How does a small helical protein hold on to a surface where greasy side chains lie among charges and exposed backbone groups? That is the problem facing an 89-residue minibinder whose target is the NIF system FeS cluster assembly NifU N-terminal domain-containing protein from Sulfolobaceae. All structures and binding changes here are computed predictions, not measurements.

Target: MGNMVKDECGCVITRKYASDFLIKRVYDKPKGKEIATVRIDESRWFKLFYDGEKITYKSSECPVTIITLEALCEAFEEKKDPKEFLNSIKGFTLNDIAKKVMEQFLGVINEKSGLHS

Starting binder: SRRRFLRVIKLGLRIGAYLFRDHPRARRGFERMLRRVRRIDAEDEGSMSEREIARMLRRRAEELAGRLGPEDREEVMRTMLIAIARALR

In silico complex, binder last:
């Protein structure tokens, strides 16, 4: 069961699956300084931390929030476009909550201009 | 460690139900497994070891996957096996 596929030009590409982001760092201690606290709604929240290289997080135990944040943090680490990266993940589609998480995450990154470099 | 195992496995099953929210058979399969684990946690503490719970969940996931098309089958099994691996660590 490989994750290798071919595009329309016959080029081999590696596809990421949503399960690749299952329960990676949600219980780990975040690293660096807190750069944001975001409340999505009454029960859903997350915090972002930045150590100068990577973004990590803490969040409420909401499945959609956790897996979306995990993917976004990986996109940031790999310097990939977050929207394109998330769209490339097999089995992952953005619902309204996931879109809000992505929008808030990106808003924080844009407001902290030093993180773009 | 049994407390952590149950916390992690329940979260994994909730994520599975979310990932398959548009596939009712798969979604309900994860929801049923979650209900079973919640009963074990609440009503019959200590009767099943972590490894026994993991084997039961693997078997249930295999049964669910057997009723799905090849792509969905693979994703169900990946989701369950990764969740088990994370929980047993």
């Amino acid at each position: 069961m490989g994750n290798m596929v071919k595009d329309e030009c016959g080029c081999v590409i590696t596809r990421k699956y949503a399960s690749d982001f299952l329960i990676k760092r949600v219980y780990d201690k975040p690293k660096g300084k807190e750069i944001a606290t975001v409340r999505i709604d009454e029960s859903r929240w997350f915090k972002l931390f930045y150590d100068g290289e990577k973004i990590t997080y803490k969040s409420s135990e909401c499945p959609v929030t956790i897996i979306t944040l995990e993917a976004l943090c990986e996109a940031f680490e790999e310097k990939k476009d977050p929207k394109e990266f998330l769209n490339s993940i097999k089995g992952f589609t953005l619902n309204d909550i996931a879109k809000k998480v992505m929008e808030q995450f990106l808003g924080v990154i844009n407001e902290k201009s030093g993180l773009h470099s | 460690s049994r407390r952590r195992f149950l916390r992690v496995i329940k979260l994994g099953l909730r994520i599975g139900a979310y990932l398959f929210r548009d596939h009712p058979r798969a979604r309900r399969g994860f929801e049923r497994m979650l209900r079973r684990v919640r009963r074990i946690d609440a009503e019959d503490e200590g009767s099943m070891s972590e490894r026994e719970i993991a084997r039961m969940l693997r078997r249930r996931a295999e049964e669910l996957a057997g009723r799905l098309g090849p792509e969905d089958r693979e994703e169900v099994m990946r989701t369950m096996l990764i969740a088990i691996a994370r929980a047993l660590r």

The binder meets the target mainly through its first and fourth helices. Each variant is made from, and compared with, the best design so far, called the baseline.

## Val8 and Ile15

Binder Val8 rests on target Ile23 and Tyr27, and Ile15 on target Leu22 and Pro63. Does Val8 to Phe with Ile15 to Lys improve binding? No, the prediction is a large regression.

The model finds no reliable placement for the binder. Crowding by the ring or burial of a charge could be responsible, and this variant cannot separate them.

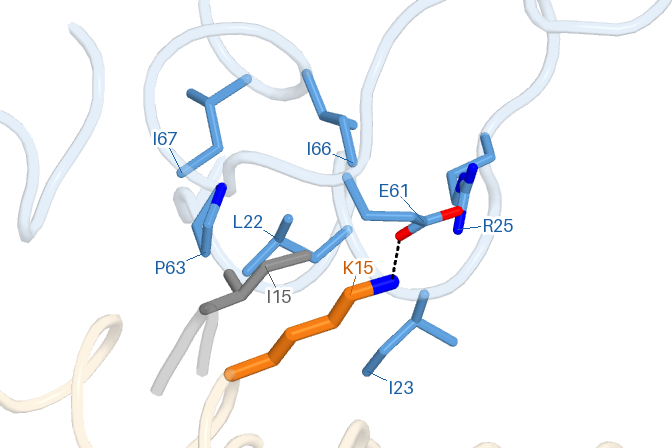
Ile15 to Lys, with the old side chain gray, the new one orange, and target residues including Leu22, Pro63 and Ile67 blue. Each close-up shows one of several predicted models, with close polar atoms joined by dashes; only those that persist from model to model count as bonds in the text.

## Ile82

In the fourth helix, Ile82 touches target Ser19 and Leu22. Is binding impaired by Ile82 to Leu? No, it is predicted to be preserved, and the baseline stays.

Leucine keeps only the Ser19 contact, suggesting some latitude in shape here.

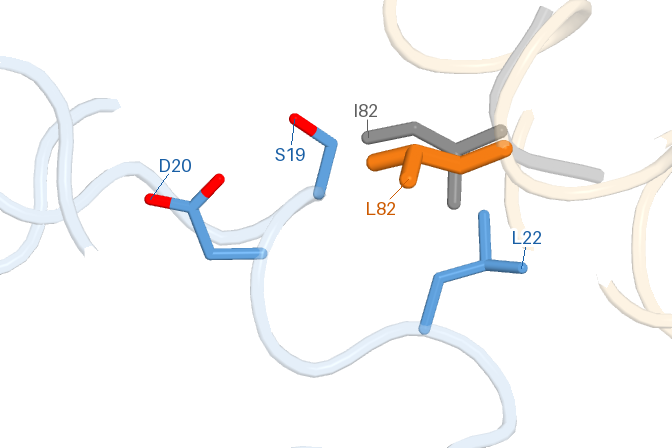
Ile82 to Leu beside target Ser19, Asp20 and Leu22.

## Thr79 and Arg86

Thr79 grazes target Ser19 and Leu22. Farther along the fourth helix, Arg86 hydrogen-bonds to the backbone of target Leu22 and Ile23. Does Thr79 to Glu with Arg86 to Phe make a weaker binder? No, modelled binding is essentially unchanged, and neither is kept.

Glu79 hydrogen-bonds to Ser19, while Phe86 lies against Ile23 without the backbone bonds. Gains and losses may cancel.

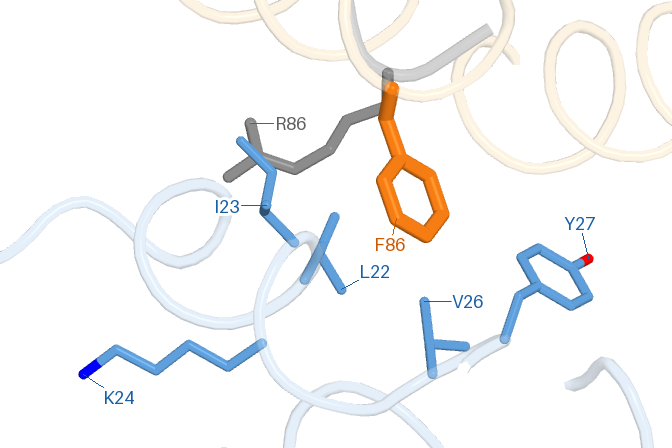
Arg86 to Phe near target Leu22, Ile23 and Lys24.

## Arg7 and Arg86

In the first helix, Arg7 leans on target Tyr27 and forms a salt bridge with target Glu61. Would Arg7 to Ala, together with Arg86 to Leu at the backbone-bonding position, strengthen the grip? No, the predicted grip weakens.

Ala7 still touches Tyr27, and Leu86 meets target Ile23 and Lys24. Since position 86 has just tolerated phenylalanine, the lost salt bridge is the likelier cause, though it is not tested alone.

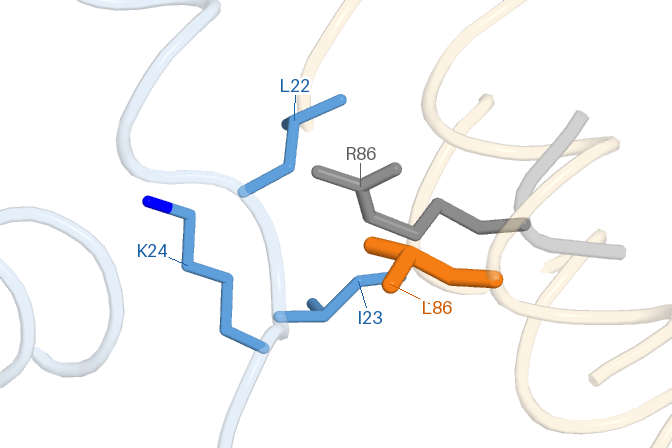
Arg86 to Leu beside target Leu22, Ile23 and Lys24.

## Glutamine at 86

Now change only the residue bonded to the target's Leu22 and Ile23 backbone. Does Arg86 to Gln represent an improvement? No, computed binding is neither better nor worse, so arginine remains.

Glutamine touches Ile23 but makes neither bond. On this baseline, those bonds appear dispensable.

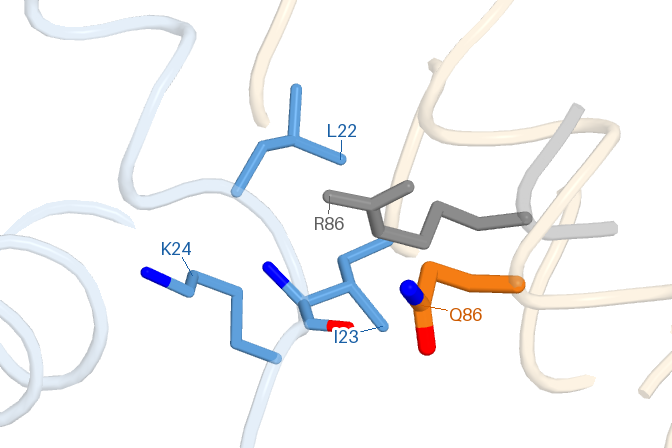
Arg86 to Gln beside target Leu22, Ile23 and Lys24.

## Arg21 and Arg86

Arg21, in a binder loop, hydrogen-bonds to target Thr93. Is binding impaired when Arg21 to Glu accompanies Arg86 to Gln? No, the model finds it preserved, and the starting design remains the baseline.

Glu21 merely brushes target Asn95, and Gln86 again touches target Ile23. The loop's bonds to Thr93 seem to add little.

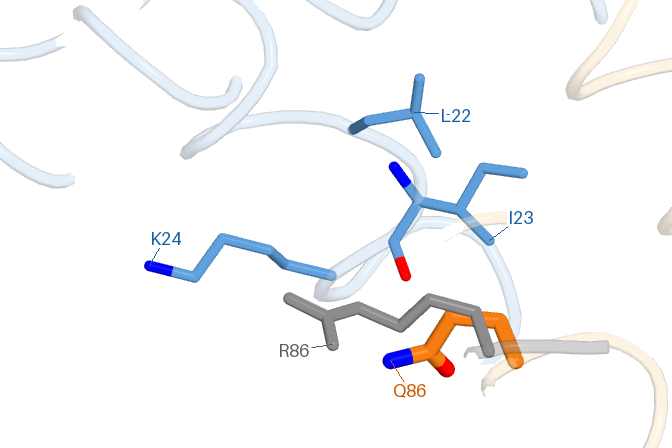
Arg86 to Gln in the paired variant, with target Leu22, Ile23 and Lys24.

## Arg60 and Thr79

Arg60, in the third helix, has no lasting target contact, and Thr79 only skims target Ser19 and Leu22. Does Arg60 to Glu with Thr79 to Ile make a weaker binder? No, a stronger one is predicted, and both replacements enter the baseline.

Ile79 settles against Leu22, while Glu60 remains out of steady contact. The added packing may help, but so may an indirect effect of the charge reversal.

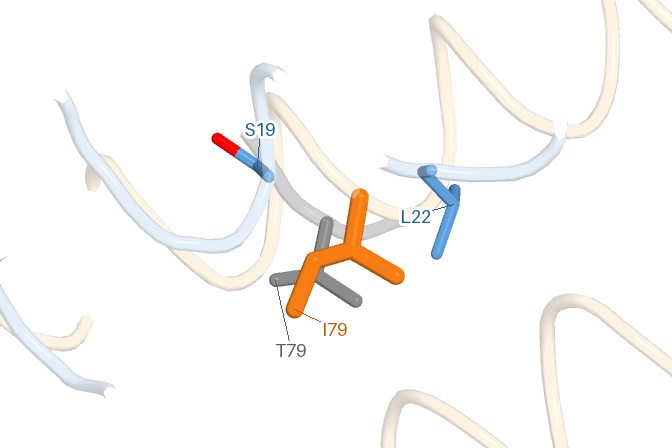
Thr79 to Ile beside target Ser19 and Leu22.

## Glu71 and Glu75

In this baseline's fourth helix, Glu71 pairs with target Lys90, and Glu75 hydrogen-bonds to the side chain and backbone of target Ser19. Would Glu71 to Asp with Glu75 to Ile tighten the hold? No, the modelled hold weakens.

Asp71 loses the salt bridge, probably through its shorter reach, and nonpolar Ile75 scarcely meets Ser19. Either loss could matter.

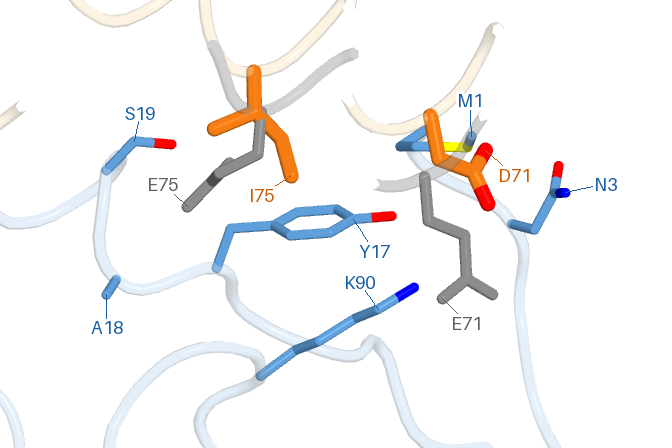
Glu71 to Asp and Glu75 to Ile near target Tyr17, Ser19 and Lys90.

## Val8 and Arg21

Val8 sits against target Ile23 and Tyr27, while Arg21 now only grazes target Thr93 and Asn95. Does Val8 to Ala with Arg21 to Gln improve binding? Yes, an improvement is predicted, and both are carried forward.

Ala8 keeps valine's partners, and Gln21 makes no steady contact. Elsewhere, Arg7 gains a backbone hydrogen bond with target Tyr27, Leu11 reaches target Val26, and Arg86 bonds to the backbone of target Asp20. Perhaps the smaller residue at 8 lets the helices seat differently.

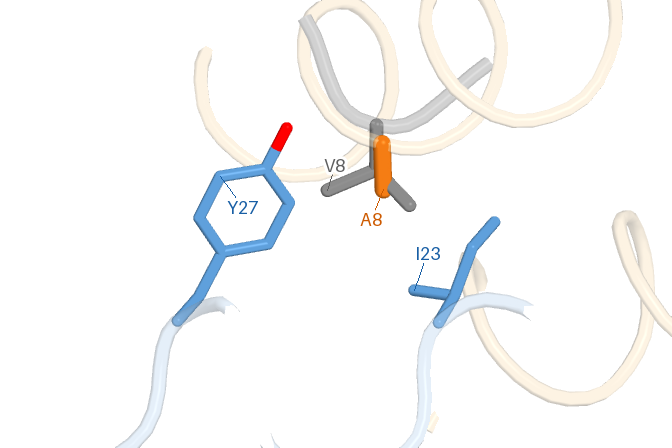
Val8 to Ala beside target Ile23 and Tyr27.

## Threonine at 86

Arg86 now bonds to the backbone of target Asp20 and Leu22 and lies against Ile23 and Lys24. Is binding impaired by Arg86 to Thr? Yes, predicted binding is severely impaired.

Threonine retains only the Ile23 contact and is presumably too short to reach the backbone. A position that tolerates replacement in the starting design appears to matter greatly in this one.

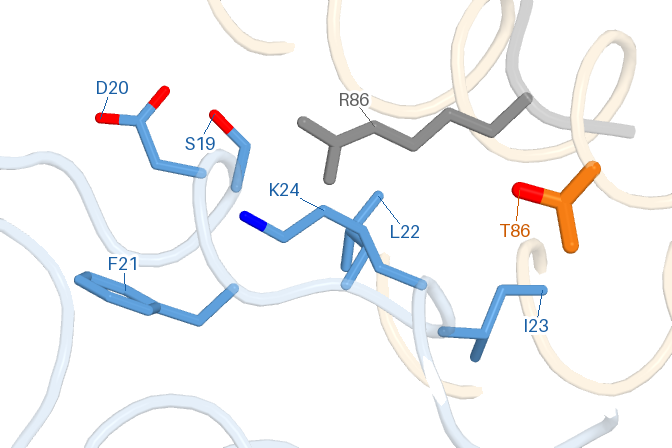
Arg86 to Thr near target Asp20, Leu22, Ile23 and Lys24.

## Ile79

Binder Ile79 rests on target Leu22. Does Ile79 to Asn make a weaker binder? No, the model predicts a stronger one, which becomes the baseline.

Asparagine also touches Leu22, and no new hydrogen bond to the target appears. The contacts do not explain the gain, but position 79 evidently need not be hydrophobic.

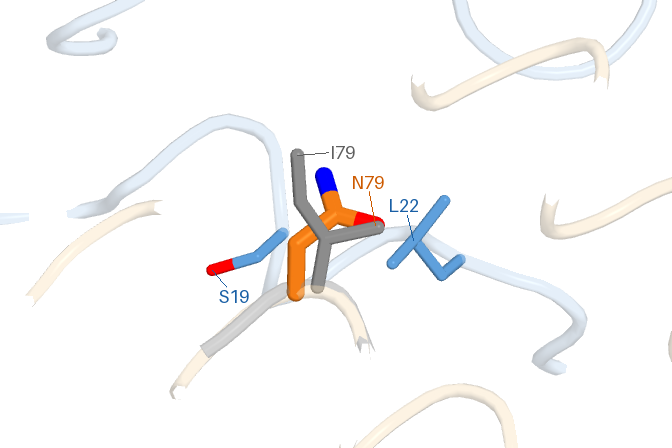
Ile79 to Asn beside target Ser19 and Leu22.

## Glutamate at 86

Arg86 still holds the backbone of target Asp20 and Leu22. Would Arg86 to Glu strengthen the grip? No, the computed grip is far weaker.

Glutamate touches target Ile23 and Lys24 but cannot donate hydrogen bonds to backbone carbonyls. As with threonine, the missing bonds are a likely cause, and repulsion from Asp20 may add to it.

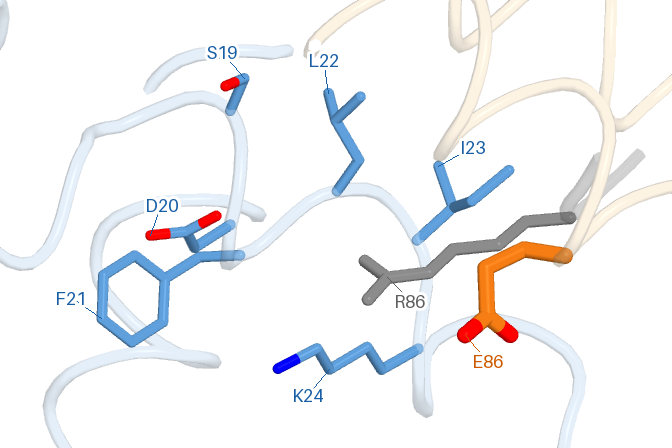
Arg86 to Glu near target Asp20, Leu22, Ile23 and Lys24.

## Arg14 and Tyr18

In the first helix, Arg14 bonds to the backbone of target Glu61 and touches Pro63. Tyr18 bonds to the backbone of target Thr93 and touches Val64 and Asn95. Does Arg14 to Trp with Tyr18 to Ile represent an improvement? No, a large regression is predicted.

Both new residues meet Pro63, and Ile18 also reaches target Ile67, but both backbone bonds vanish. Packing seems a poor substitute, although each replacement's share is unknown.

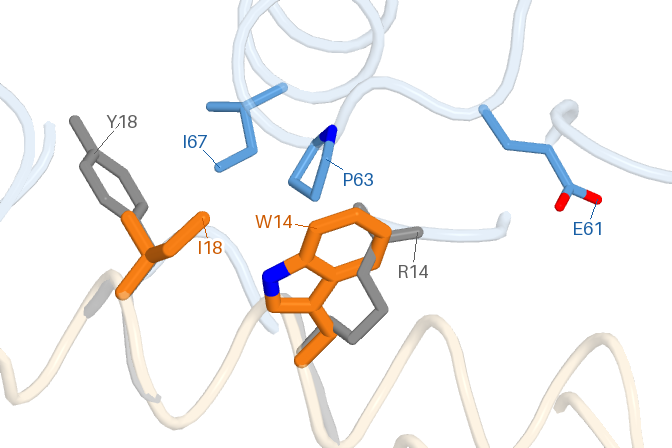
Arg14 to Trp and Tyr18 to Ile near target Glu61, Pro63 and Ile67, with the old binder laid onto the new pose.

## Arg78

In the fourth helix, Arg78 lies along target Tyr17 and Ser19. Is binding impaired by Arg78 to Ser? Yes, the model expects it to suffer.

Serine hardly reaches Ser19, the binder shifts, and the Glu71 salt bridge and Arg86 backbone bonds disappear. The long side chain may brace this whole helix.

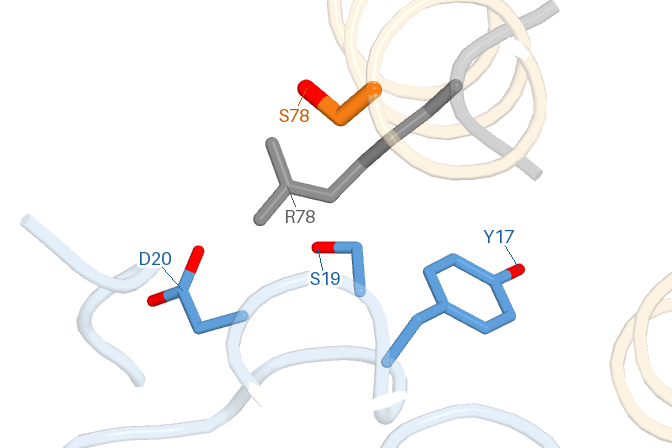
Arg78 to Ser beside target Tyr17, Ser19 and Asp20.

## Ala8

Binder Ala8 now only skims target Ile23 and Tyr27. Does Ala8 to Val make a weaker binder? Yes, a far weaker one is predicted.

Valine makes fuller contact with both, yet binder Leu11 loses target Val26 and Leu19 loses target Ile67. This reversal isolates position 8 and supports the idea that extra bulk there disturbs the seating of the helix.

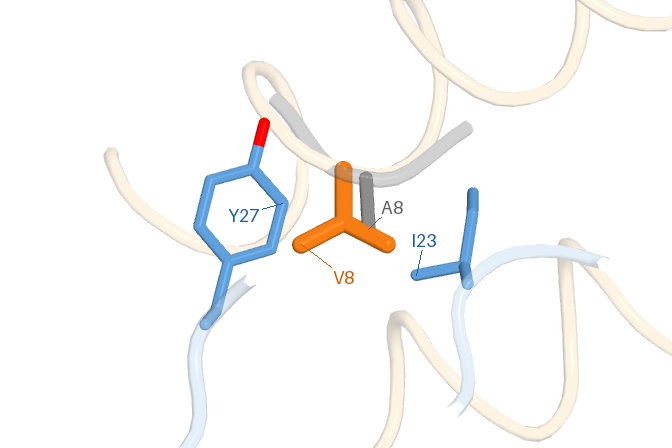
Ala8 to Val beside target Ile23 and Tyr27.

## Phenylalanine at 15

Binder Ile15 nestles among target Leu22, Pro63 and Ile67. Would Ile15 to Phe strengthen the grip? No, predicted binding weakens.

The ring keeps those partners and adds target Ala18, but binder Leu11 trades target Val26 and Tyr27 for Leu22 and Pro63. The larger residue seems to fit at its neighbor's expense.

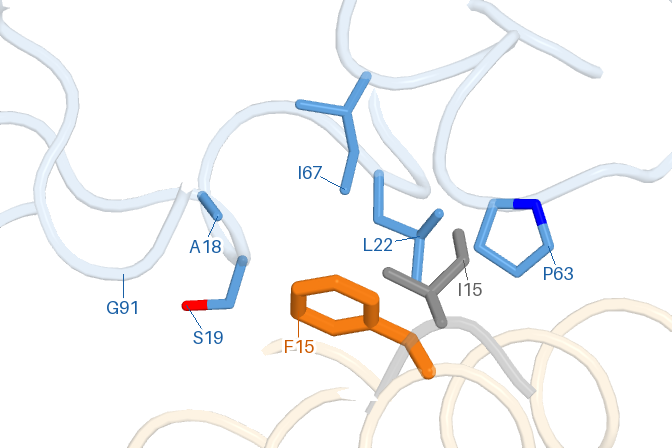
Ile15 to Phe among target Ala18, Leu22, Pro63 and Ile67.

## Glutamate at 15

Consider the same isoleucine, still among target Leu22, Pro63 and Ile67. Does Ile15 to Glu improve binding? No, the computed result is a large regression.

No dependable bound arrangement emerges. Burying a charge among nonpolar residues is probably too costly, which would also fit the earlier lysine variant.

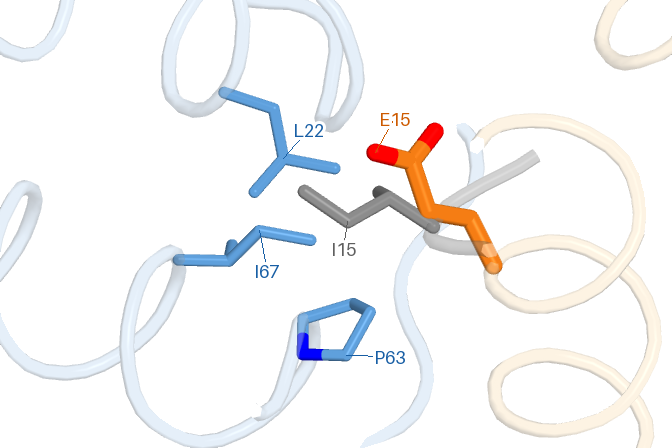
Ile15 to Glu beside target Leu22, Pro63 and Ile67.

## What the target asks of a binder

The best design carries Val8 to Ala, Arg21 to Gln, Arg60 to Glu and Thr79 to Asn. Its interface is modelled with confidence, and its predicted binding is far better than the starting design's.

Final binder: SRRRFLRAIKLGLRIGAYLFQDHPRARRGFERMLRRVRRIDAEDEGSMSEREIARMLRREAEELAGRLGPEDREEVMRNMLIAIARALR

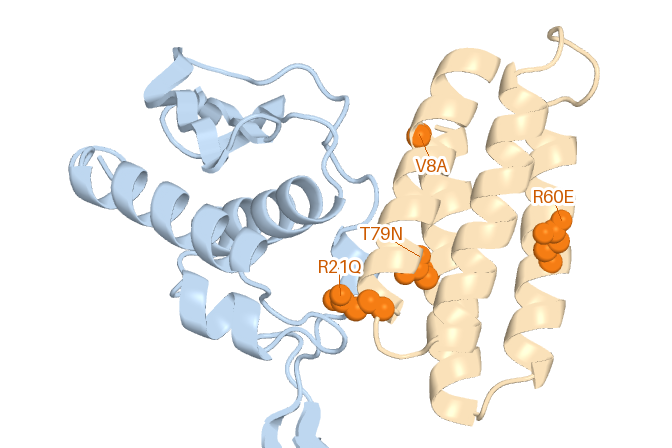
The final complex, with the target pale blue, the binder pale orange, and side chains that differ from the start as orange spheres.

The predictions favor an aliphatic center on the first helix: Leu11 against target Val26, Tyr27 and Ile66, Ile15 against target Leu22, Pro63 and Ile67, and Leu19 against target Ala18 and Ile67. Beside it they favor a small alanine at 8. Around it they favor long polar side chains, with Arg7 and Arg14 engaging target Glu61, Tyr18 reaching target Thr93, and Glu71 pairing with target Lys90, although the evidence for these comes from paired replacements.

On the fourth helix, they favor Arg78 along target Tyr17 and Ser19, asparagine over isoleucine at 79, and, in the final arrangement, Arg86 bonded to the target's backbone. They argue against charge or an aromatic ring at 15, added bulk at 8, a short side chain at 78, and a short or acidic one at 86.